# Side-chain substitutions in a nanobody against a bacterial nucleotidyltransferase domain protein

The starting design is a 117-residue nanobody that sits across helices and strands of its target, a bacterial nucleotidyltransferase domain-containing protein. All structures and binding outcomes here come from computation, and none from experiment.

Target sequence: MTMLIQVDEHLATQEITPELLDYIVQKIVREINPQKIILFGSRARGDFRPDSDIDLFIVYDGEEPNRTVLRRLGHLLWGYPFGVDMIVNKPEQVRQNLEGRNPLYLYHIFQDGMVLYERR

Starting nanobody: EVQLVESGGGLVQPGGSLRLSCVGSGRNVALMPRGWYRQAPGQEPEFLARITFVGRTEYADSVKGRFTISRDLAKSTVYLQMDYLKPEDTAVYYCNAENTANGFEAWGQGTQVTVSS

Computed backbone of the complex, before any changes:
Amino acid sequence: MTMLIQVDEHLATQEITPELLDYIVQKIVREINPQKIILFGSRARGDFRPDSDIDLFIVYDGEEPNRTVLRRLGHLLWGYPFGVDMIVNKPEQVRQNLEGRNPLYLYHIFQDGMVLYERR
Amino acid sequence: EVQLVESGGGLVQPGGSLRLSCVGSGRNVALMPRGWYRQAPGQEPEFLARITFVGRTEYADSVKGRFTISRDLAKSTVYLQMDYLKPEDTAVYYCNAENTANGFEAWGQGTQVTVSS
Repeated sequence: MTMLIQVDEHLATQEITPELLDYIVQKIVREINPQKIILFGSRARGDFRPDSDIDLFIVYDGEEPNRTVLRRLGHLLWGYPFGVDMIVNKPEQVRQNLEGRNPLYLYHIFQDGMVLYERR
Repeated sequence: EVQLVESGGGLVQPGGSLRLSCVGSGRNVALMPRGWYRQAPGQEPEFLARITFVGRTEYADSVKGRFTISRDLAKSTVYLQMDYLKPEDTAVYYCNAENTANGFEAWGQGTQVTVSS
């Protein structure tokens, strides 16, 4: 596979603004049409440092395996000065983890998280 | 703490226009979907319009074509442009912000719109 590196000037900025988050979210939506995107971690809680990663939880209800989707998103956002950590789950995985009371899902993703996108 | 403040209400003649503003302050308010609702005395609150973080809009059928929701992300502000106003539009107008991950809601204090000749 030949990796094509294209400079995206919107992603070249070091400032994490609502406008940059909007741009990232829209780029993900166009690429994979997810069901939902949740910001979590320090940036959702408000205790982030300037160099903190952007943590995104993505609910994807399409047919591709989550690992394939994650790889596509990694290529989509690769090479820019900020870190974007992504978790991709199918809706059934989300349901199972909430029912099983997984603390990551209950508290860090949903209680502390901020929904940035939800498909109607 | 998220706070929302509506402004721009007032008295206007039928057929006139008003632009309401909803200024948000507090953590991550710019990332939240914002909606406009109204309530006349003795009536149930009525949904009017919503705009999501990514800019997708939704309107109630009763106002579609006359009201336009918009936003300014940098100012954490959402607007409701109201055109062709009718006496039936007389109400207190409220904006809200919500986060469906955890059920969070915030509401403003409201701004009065009165449409009368």

Numbering is sequential along each chain, with no antibody scheme. CDR1 reaches the target's Pro18, Met114 and the backbone around Ala44. CDR2 lies against the helix carrying Leu21 and Asp22 and extends to Tyr117 and Arg120. CDR3 runs along target residues 110 to 118, while framework residues meet Glu19 and Asp22.

## CDR1 and CDR3 along the target backbone

The first design is N28S. In CDR1, Asn28 hydrogen bonds to the backbone of the target's Ala44. The substitution is predicted to make the nanobody bind far worse. Ser28 only grazes Arg43, Ala44 and Met114, probably because it is too short to make the same bond.

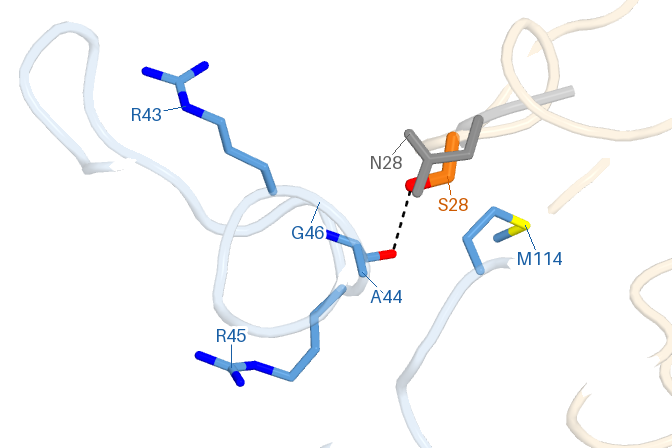
N28S beside target Arg43, Ala44 and Met114, with the old side chain gray, the new one orange and target residues blue. The close-ups each come from a single predicted structure, whose polar contacts are dashed; the text goes by what most predictions agree on, which may be fewer bonds.

A101F replaces a CDR3 alanine that rests on the target's Phe110. The takeaway is that predicted binding deteriorates sharply. Phe101 reaches further, adding Ile38, Gly113 and Val115, but the binder's Asn99 loses its contacts with Met114 and Val115, and Thr100 loses its hydrogen bond to Glu118. The rigid ring may fit only by disturbing the loop.

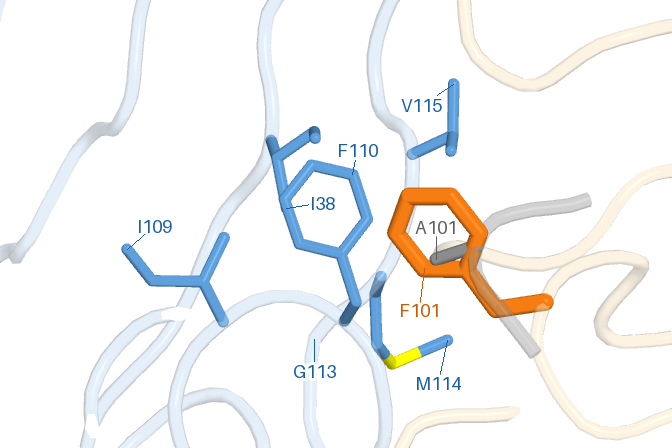
A101F with target Ile38, Phe110, Gly113 and Val115.

N28F puts an aromatic ring in place of the asparagine bonded to target Ala44. This variant is predicted to bind much less strongly than the best design so far, still the starting one. No reliable pose emerges, so the loss of hydrogen bonding is only a plausible cause.

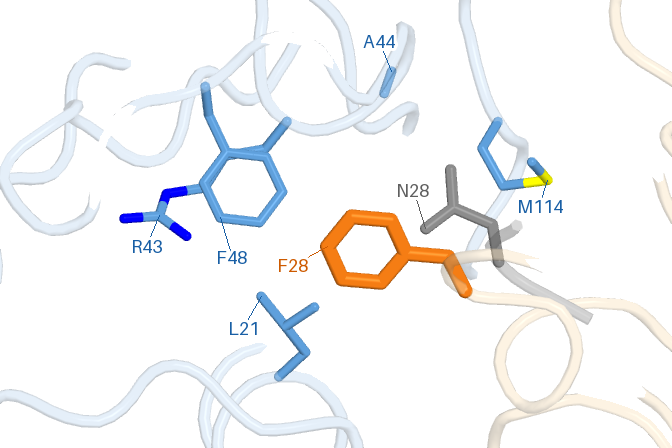
N28F with target Arg43, Ala44, Phe48 and Met114.

## The CDR2 edge and the CDR3 loop

E58S shortens a CDR2 glutamate that just brushes the target's Arg120. The nanobody is expected to bind about the same, and the substitution is not kept. Ser58 has no persistent contact, suggesting that these opposite charges contribute little.

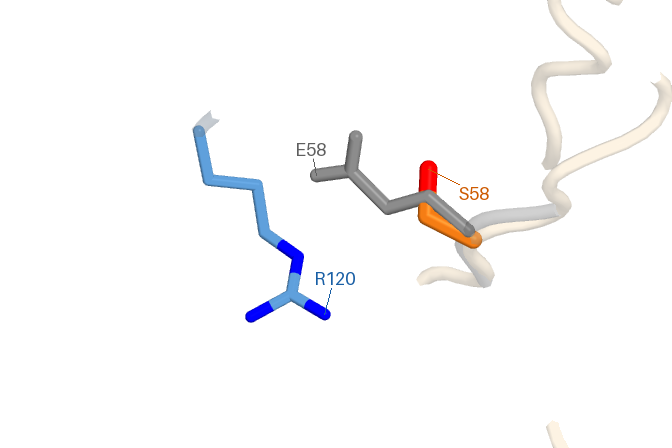
E58S near target Arg120.

N99D changes a CDR3 asparagine that hydrogen bonds to the target backbone at Gly113 and Val115 and lies against Met114. Computed binding falls steeply, and the complex cannot be placed with confidence. Aspartate has nearly the same shape but lacks the amide NH2, so it likely offers a negative charge where backbone carbonyls need a donor.

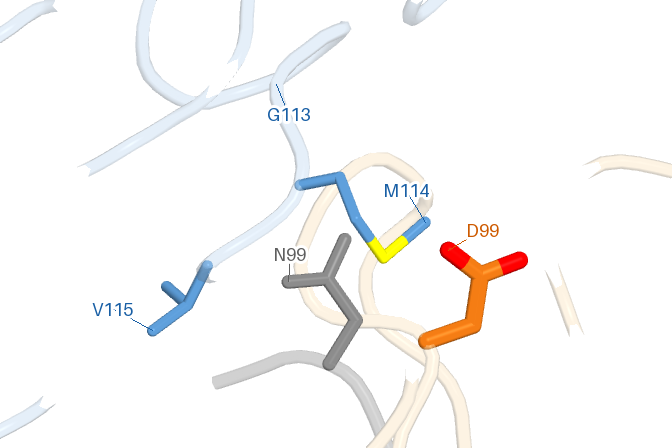
N99D laid onto the earlier design's pose, with target Gly113, Met114 and Val115.

N102S alters another CDR3 asparagine, which leans on the target's Gln111 and bonds to its backbone. The variant is predicted to bind far less strongly than the best design so far. Ser102 hardly reaches Phe110 or Gln111, and the bond from the binder's Thr100 to Glu118 also disappears. Asparagine's reach may help hold the whole loop in place.

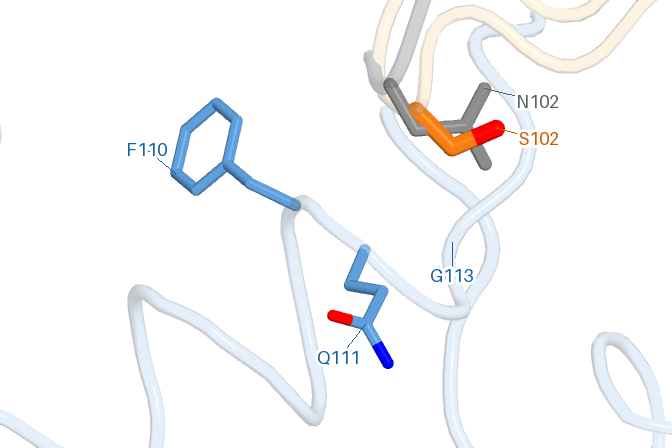
N102S with target Phe110 and Gln111.

## CDR2 against helix and strand

F53W enlarges the CDR2 phenylalanine nestled among the target's Pro18, Leu21, Asp22 and Leu116. It makes the nanobody a far worse binder in the prediction. There is no dependable pose to inspect, but the indole may be too large for this space between helix and strand.

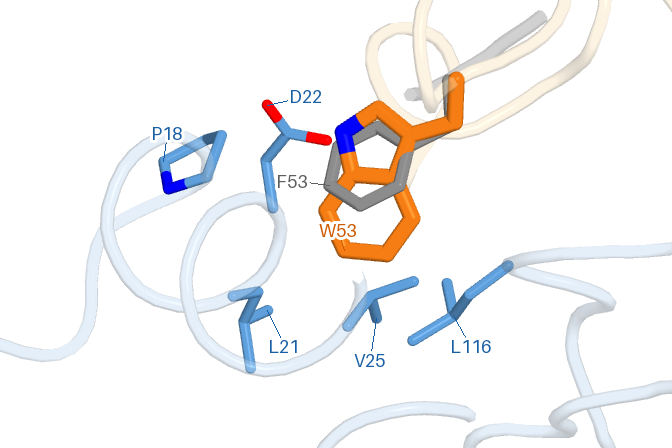
F53W with target Pro18, Leu21, Asp22 and Leu116.

F53Y adds only a hydroxyl to that same ring. Here too, predicted binding deteriorates greatly and the pose is uncertain. A snug, mostly nonpolar site could lack both room and a bonding partner for the hydroxyl.

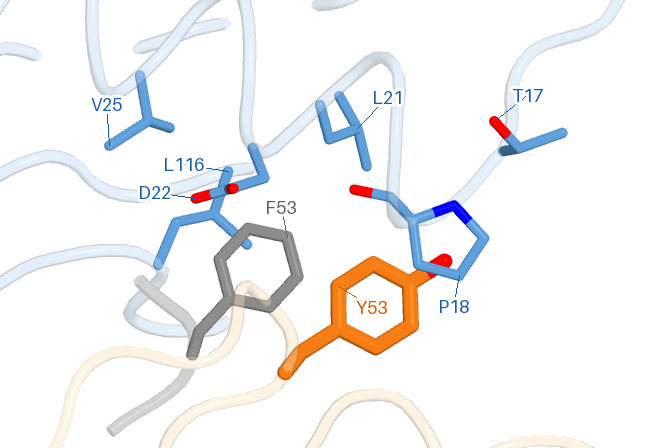
F53Y with target Pro18, Leu21, Asp22, Val25 and Leu116.

R56F replaces a CDR2 arginine that lies against the target's Tyr117 and Arg120, bringing positive charges close together. The variant is predicted to bind more strongly, and it becomes the best design so far. Phe56 keeps the Tyr117 contact, and framework Leu73 gains one with Pro18. Removing the repulsion while preserving the packing is the likely benefit.

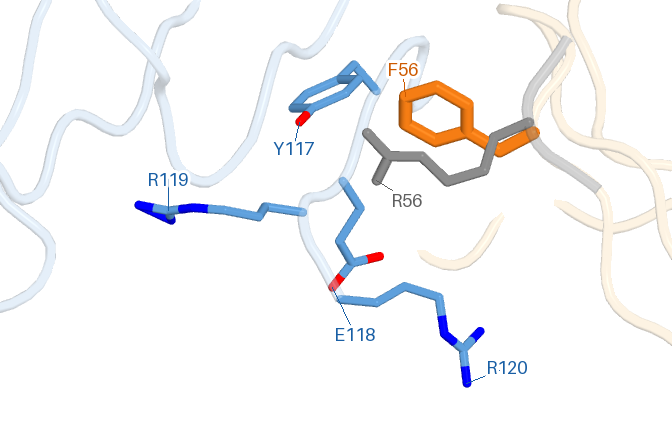
R56F with target Tyr117 and Arg120.

## CDR1 near Arg43 and CDR3 near Glu118

With Phe56 carried forward, Asn28 bonds to the target backbone at Arg43 and Ala44 and touches Met114. N28L swaps it for a nonpolar residue of similar size. The nanobody is predicted to bind far worse. Leu28 rests on Ala44 and Gly46 without hydrogen bonding, and CDR3 loses contacts with Val115 and Phe110. Matching the size is apparently not enough.

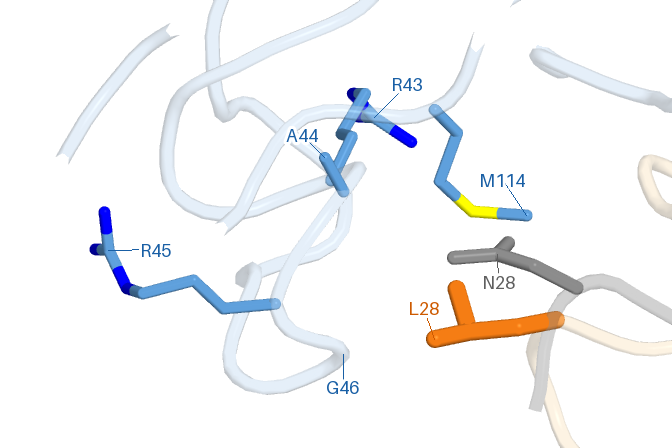
N28L with target Arg43, Ala44 and Gly46.

N28W brings a much larger side chain to the same backbone contacts. The result is a large drop in computed binding. Trp28 does bond to the Arg43 backbone and touches Phe48, but the Ala44 bond is gone and the binder's Leu31 leaves Met114. Taken together, the variants suggest that this position needs both asparagine's shape and its polarity.

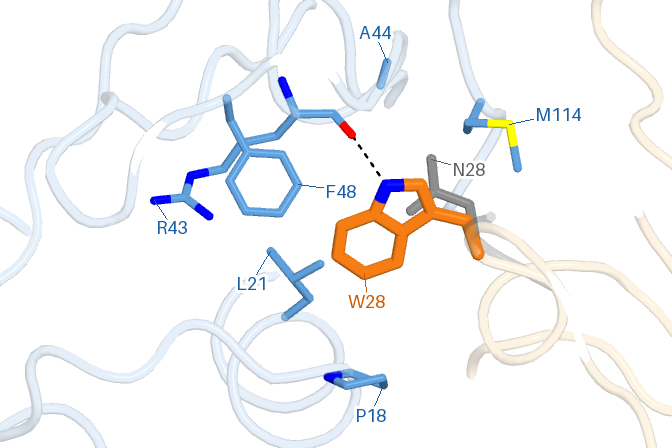
N28W with target Arg43, Ala44, Phe48 and Met114.

T100D changes the CDR3 threonine that hydrogen bonds to the target's Glu118. This variant is expected to bind less strongly than the best design so far. Asp100 sits close to the glutamate, probably turning a favorable contact into repulsion.

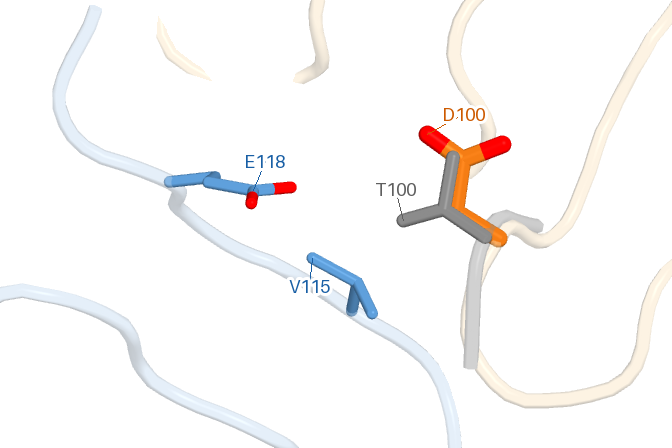
T100D with target Val115 and Glu118.

## CDR2 beside Val25 and Gln26

V54I extends a CDR2 valine that contacts the target's Val25, Gln26 and Tyr117 and bonds to Gln26 through its own backbone. The nanobody is predicted to bind no differently, so valine stays. Ile54 preserves those contacts, though the binder's Phe56 loses Tyr117. The extra carbon seems to be tolerated without adding anything.

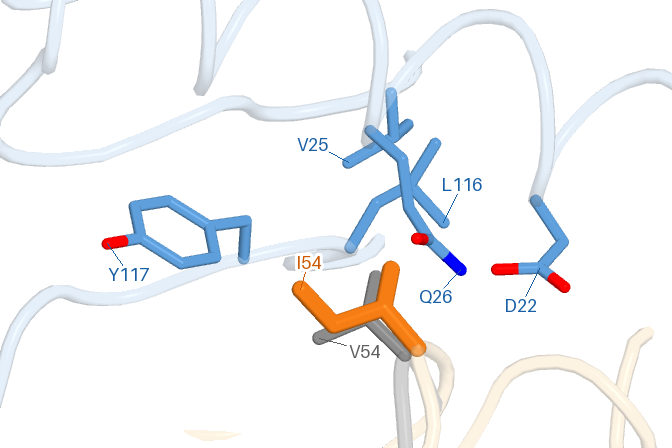
V54I with target Val25, Gln26 and Tyr117.

V54R puts a long, charged side chain among the same target residues. Predicted binding deteriorates severely, and no trustworthy pose is found. Arginine probably suits poorly a spot that accepts compact hydrophobic residues.

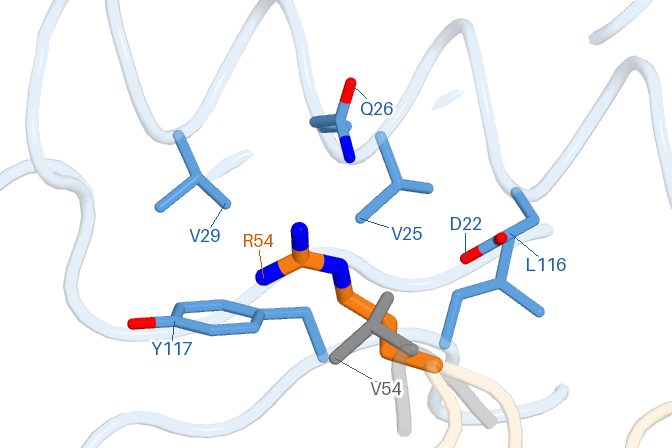
V54R with target Asp22, Val25, Gln26 and Tyr117.

## CDR3 beside Phe110

A101L returns to the alanine resting on the target's Phe110. The variant is predicted to bind more strongly than the best design so far, and it takes over that role. Leu101 contacts Ile38, Phe110, Gly113, Met114 and Val115.

There are costs: the binder's Val54 loses its bond to Gln26, and Asn99 gives up the same contacts it lost with A101F. Unlike phenylalanine, however, leucine picks up Met114 and spares the bond between Thr100 and Glu118. Its smaller, more adaptable shape may fit this hollow better, although the two were tried in different backgrounds.

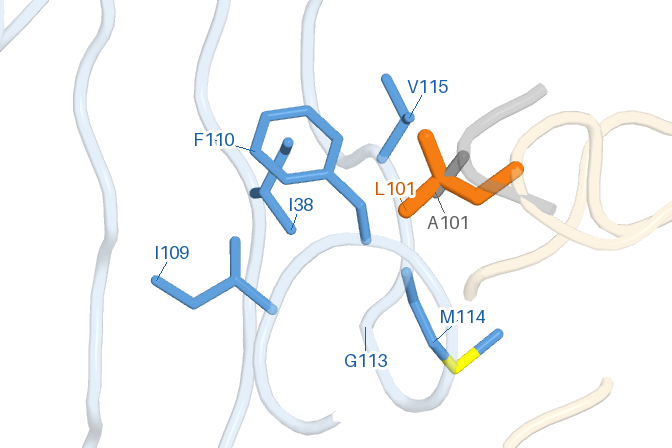
A101L with target Ile38, Phe110, Gly113, Met114 and Val115.

## The surface around Pro18

Built on Phe56 and Leu101, A30Y enlarges a CDR1 alanine that touches the target's Pro18. It makes the nanobody bind worse in the prediction. Tyr30 still touches only Pro18, while the binder's Leu31 loses Pro18 and Leu21, and Asn28 loses Met114. The ring probably pushes its neighbors off the surface.

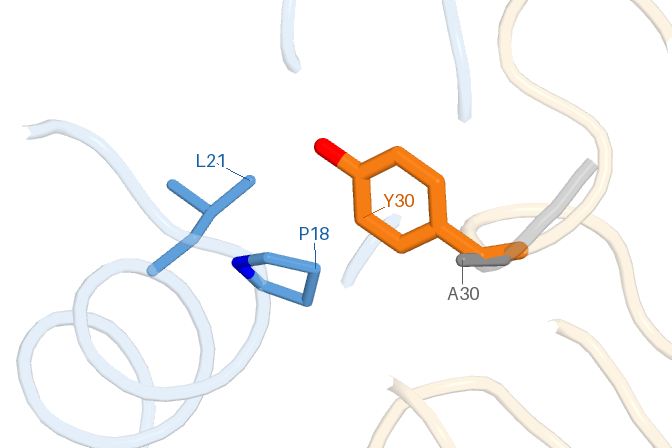
A30Y with target Pro18 and Leu21.

F53I tries a branched aliphatic residue in place of the ring packed against target Pro18, Leu21, Asp22 and Leu116. Computed binding drops sharply, again without a credible pose. Since larger, more polar and smaller replacements all fare badly, the site likely depends on phenylalanine's particular shape.

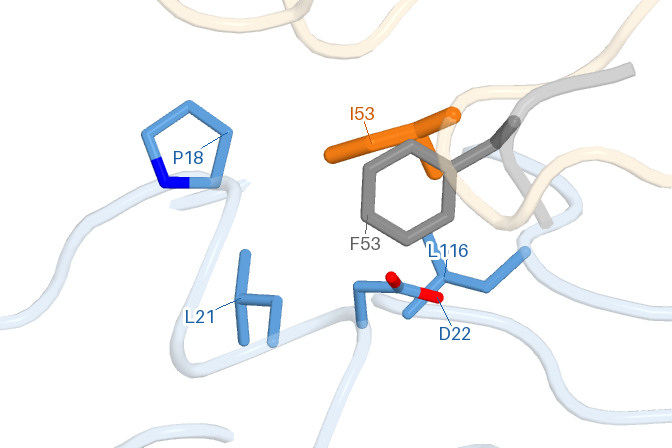
F53I with target Pro18, Leu21, Asp22 and Leu116.

R27W replaces a CDR1 arginine that by now rests only on the target's Gly46. The variant is predicted to bind more strongly and becomes the best design so far. Trp27 spreads over Ile16, Thr17, Pro18, Leu21 and Phe48 and hydrogen bonds to the Arg43 backbone.

Meanwhile, the binder's Asn28 loses its bonds to Arg43 and Ala44, and Ala30 leaves Pro18. Covering this largely hydrophobic patch, while taking over the Arg43 bond, seems to outweigh those losses.

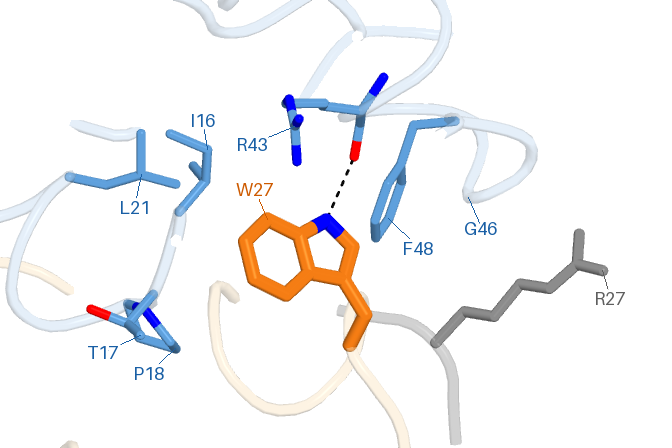
R27W with target Ile16, Thr17, Pro18, Leu21, Arg43 and Phe48.

With Trp27 retained, L31Q changes the CDR1 leucine that sits on the target's Pro18, Leu21 and Met114. The nanobody is predicted to bind far worse. Gln31 touches Leu116 instead, and new contacts from the binder's Ala30 and Ala74 do not compensate. A polar amide is probably a poor match for this greasy surface.

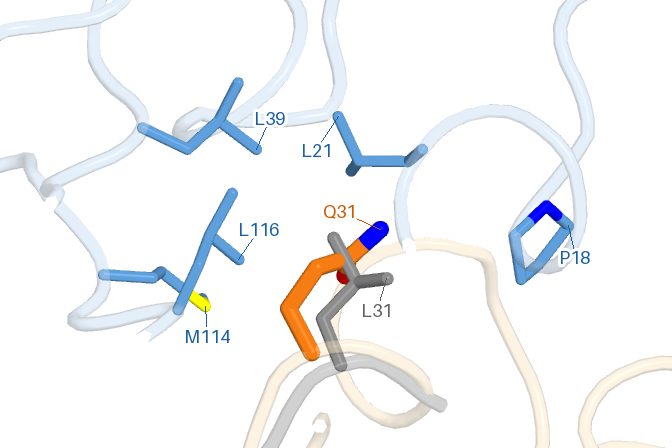
L31Q with target Pro18, Leu21, Met114 and Leu116.

## The resulting complex

The best design overall is R27W+R56F+A101L. It has a confidently modelled interface and is predicted to bind far better than the starting nanobody.

Final nanobody: EVQLVESGGGLVQPGGSLRLSCVGSGWNVALMPRGWYRQAPGQEPEFLARITFVGFTEYADSVKGRFTISRDLAKSTVYLQMDYLKPEDTAVYYCNAENTLNGFEAWGQGTQVTVSS

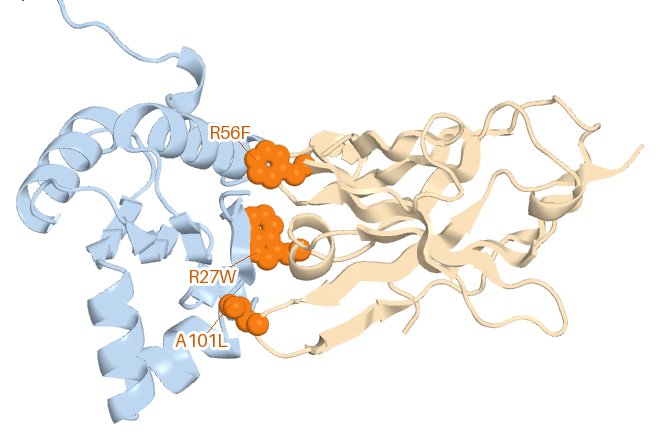
The whole final complex, with the target pale blue, the binder pale orange and the side chains changed by R27W+R56F+A101L as orange spheres.

## What this target wants from a binder

The predictions favor well-fitted hydrophobic side chains over the target's Pro18, Leu21, Met114 and Leu116. The binder covers this surface with Trp27, Leu31 and Phe53, supported by Met32 and Leu73. Position 53 accepts none of the replacements tried. Beside the target's Tyr117, the predictions favor valine or isoleucine at binder position 54 and phenylalanine at 56. In the hollow by Ile38 and Phe110, they favor leucine at 101.

For polar contacts, they favor the binder's Asn99 and Asn102, which bond to the target backbone at Gly113 and Gln111. Asn28 also outperforms every replacement, though all were tried before Trp27 displaced its bonds. Position 58 appears to matter little.

The predictions argue against like charges facing the target's Glu118 or Arg120, and against aspartate at binder position 99, arginine at 54 or glutamine at 31. They also disfavor the aromatic rings tried at 28, 30 and 101, so added bulk appears useful only where it fits the surface.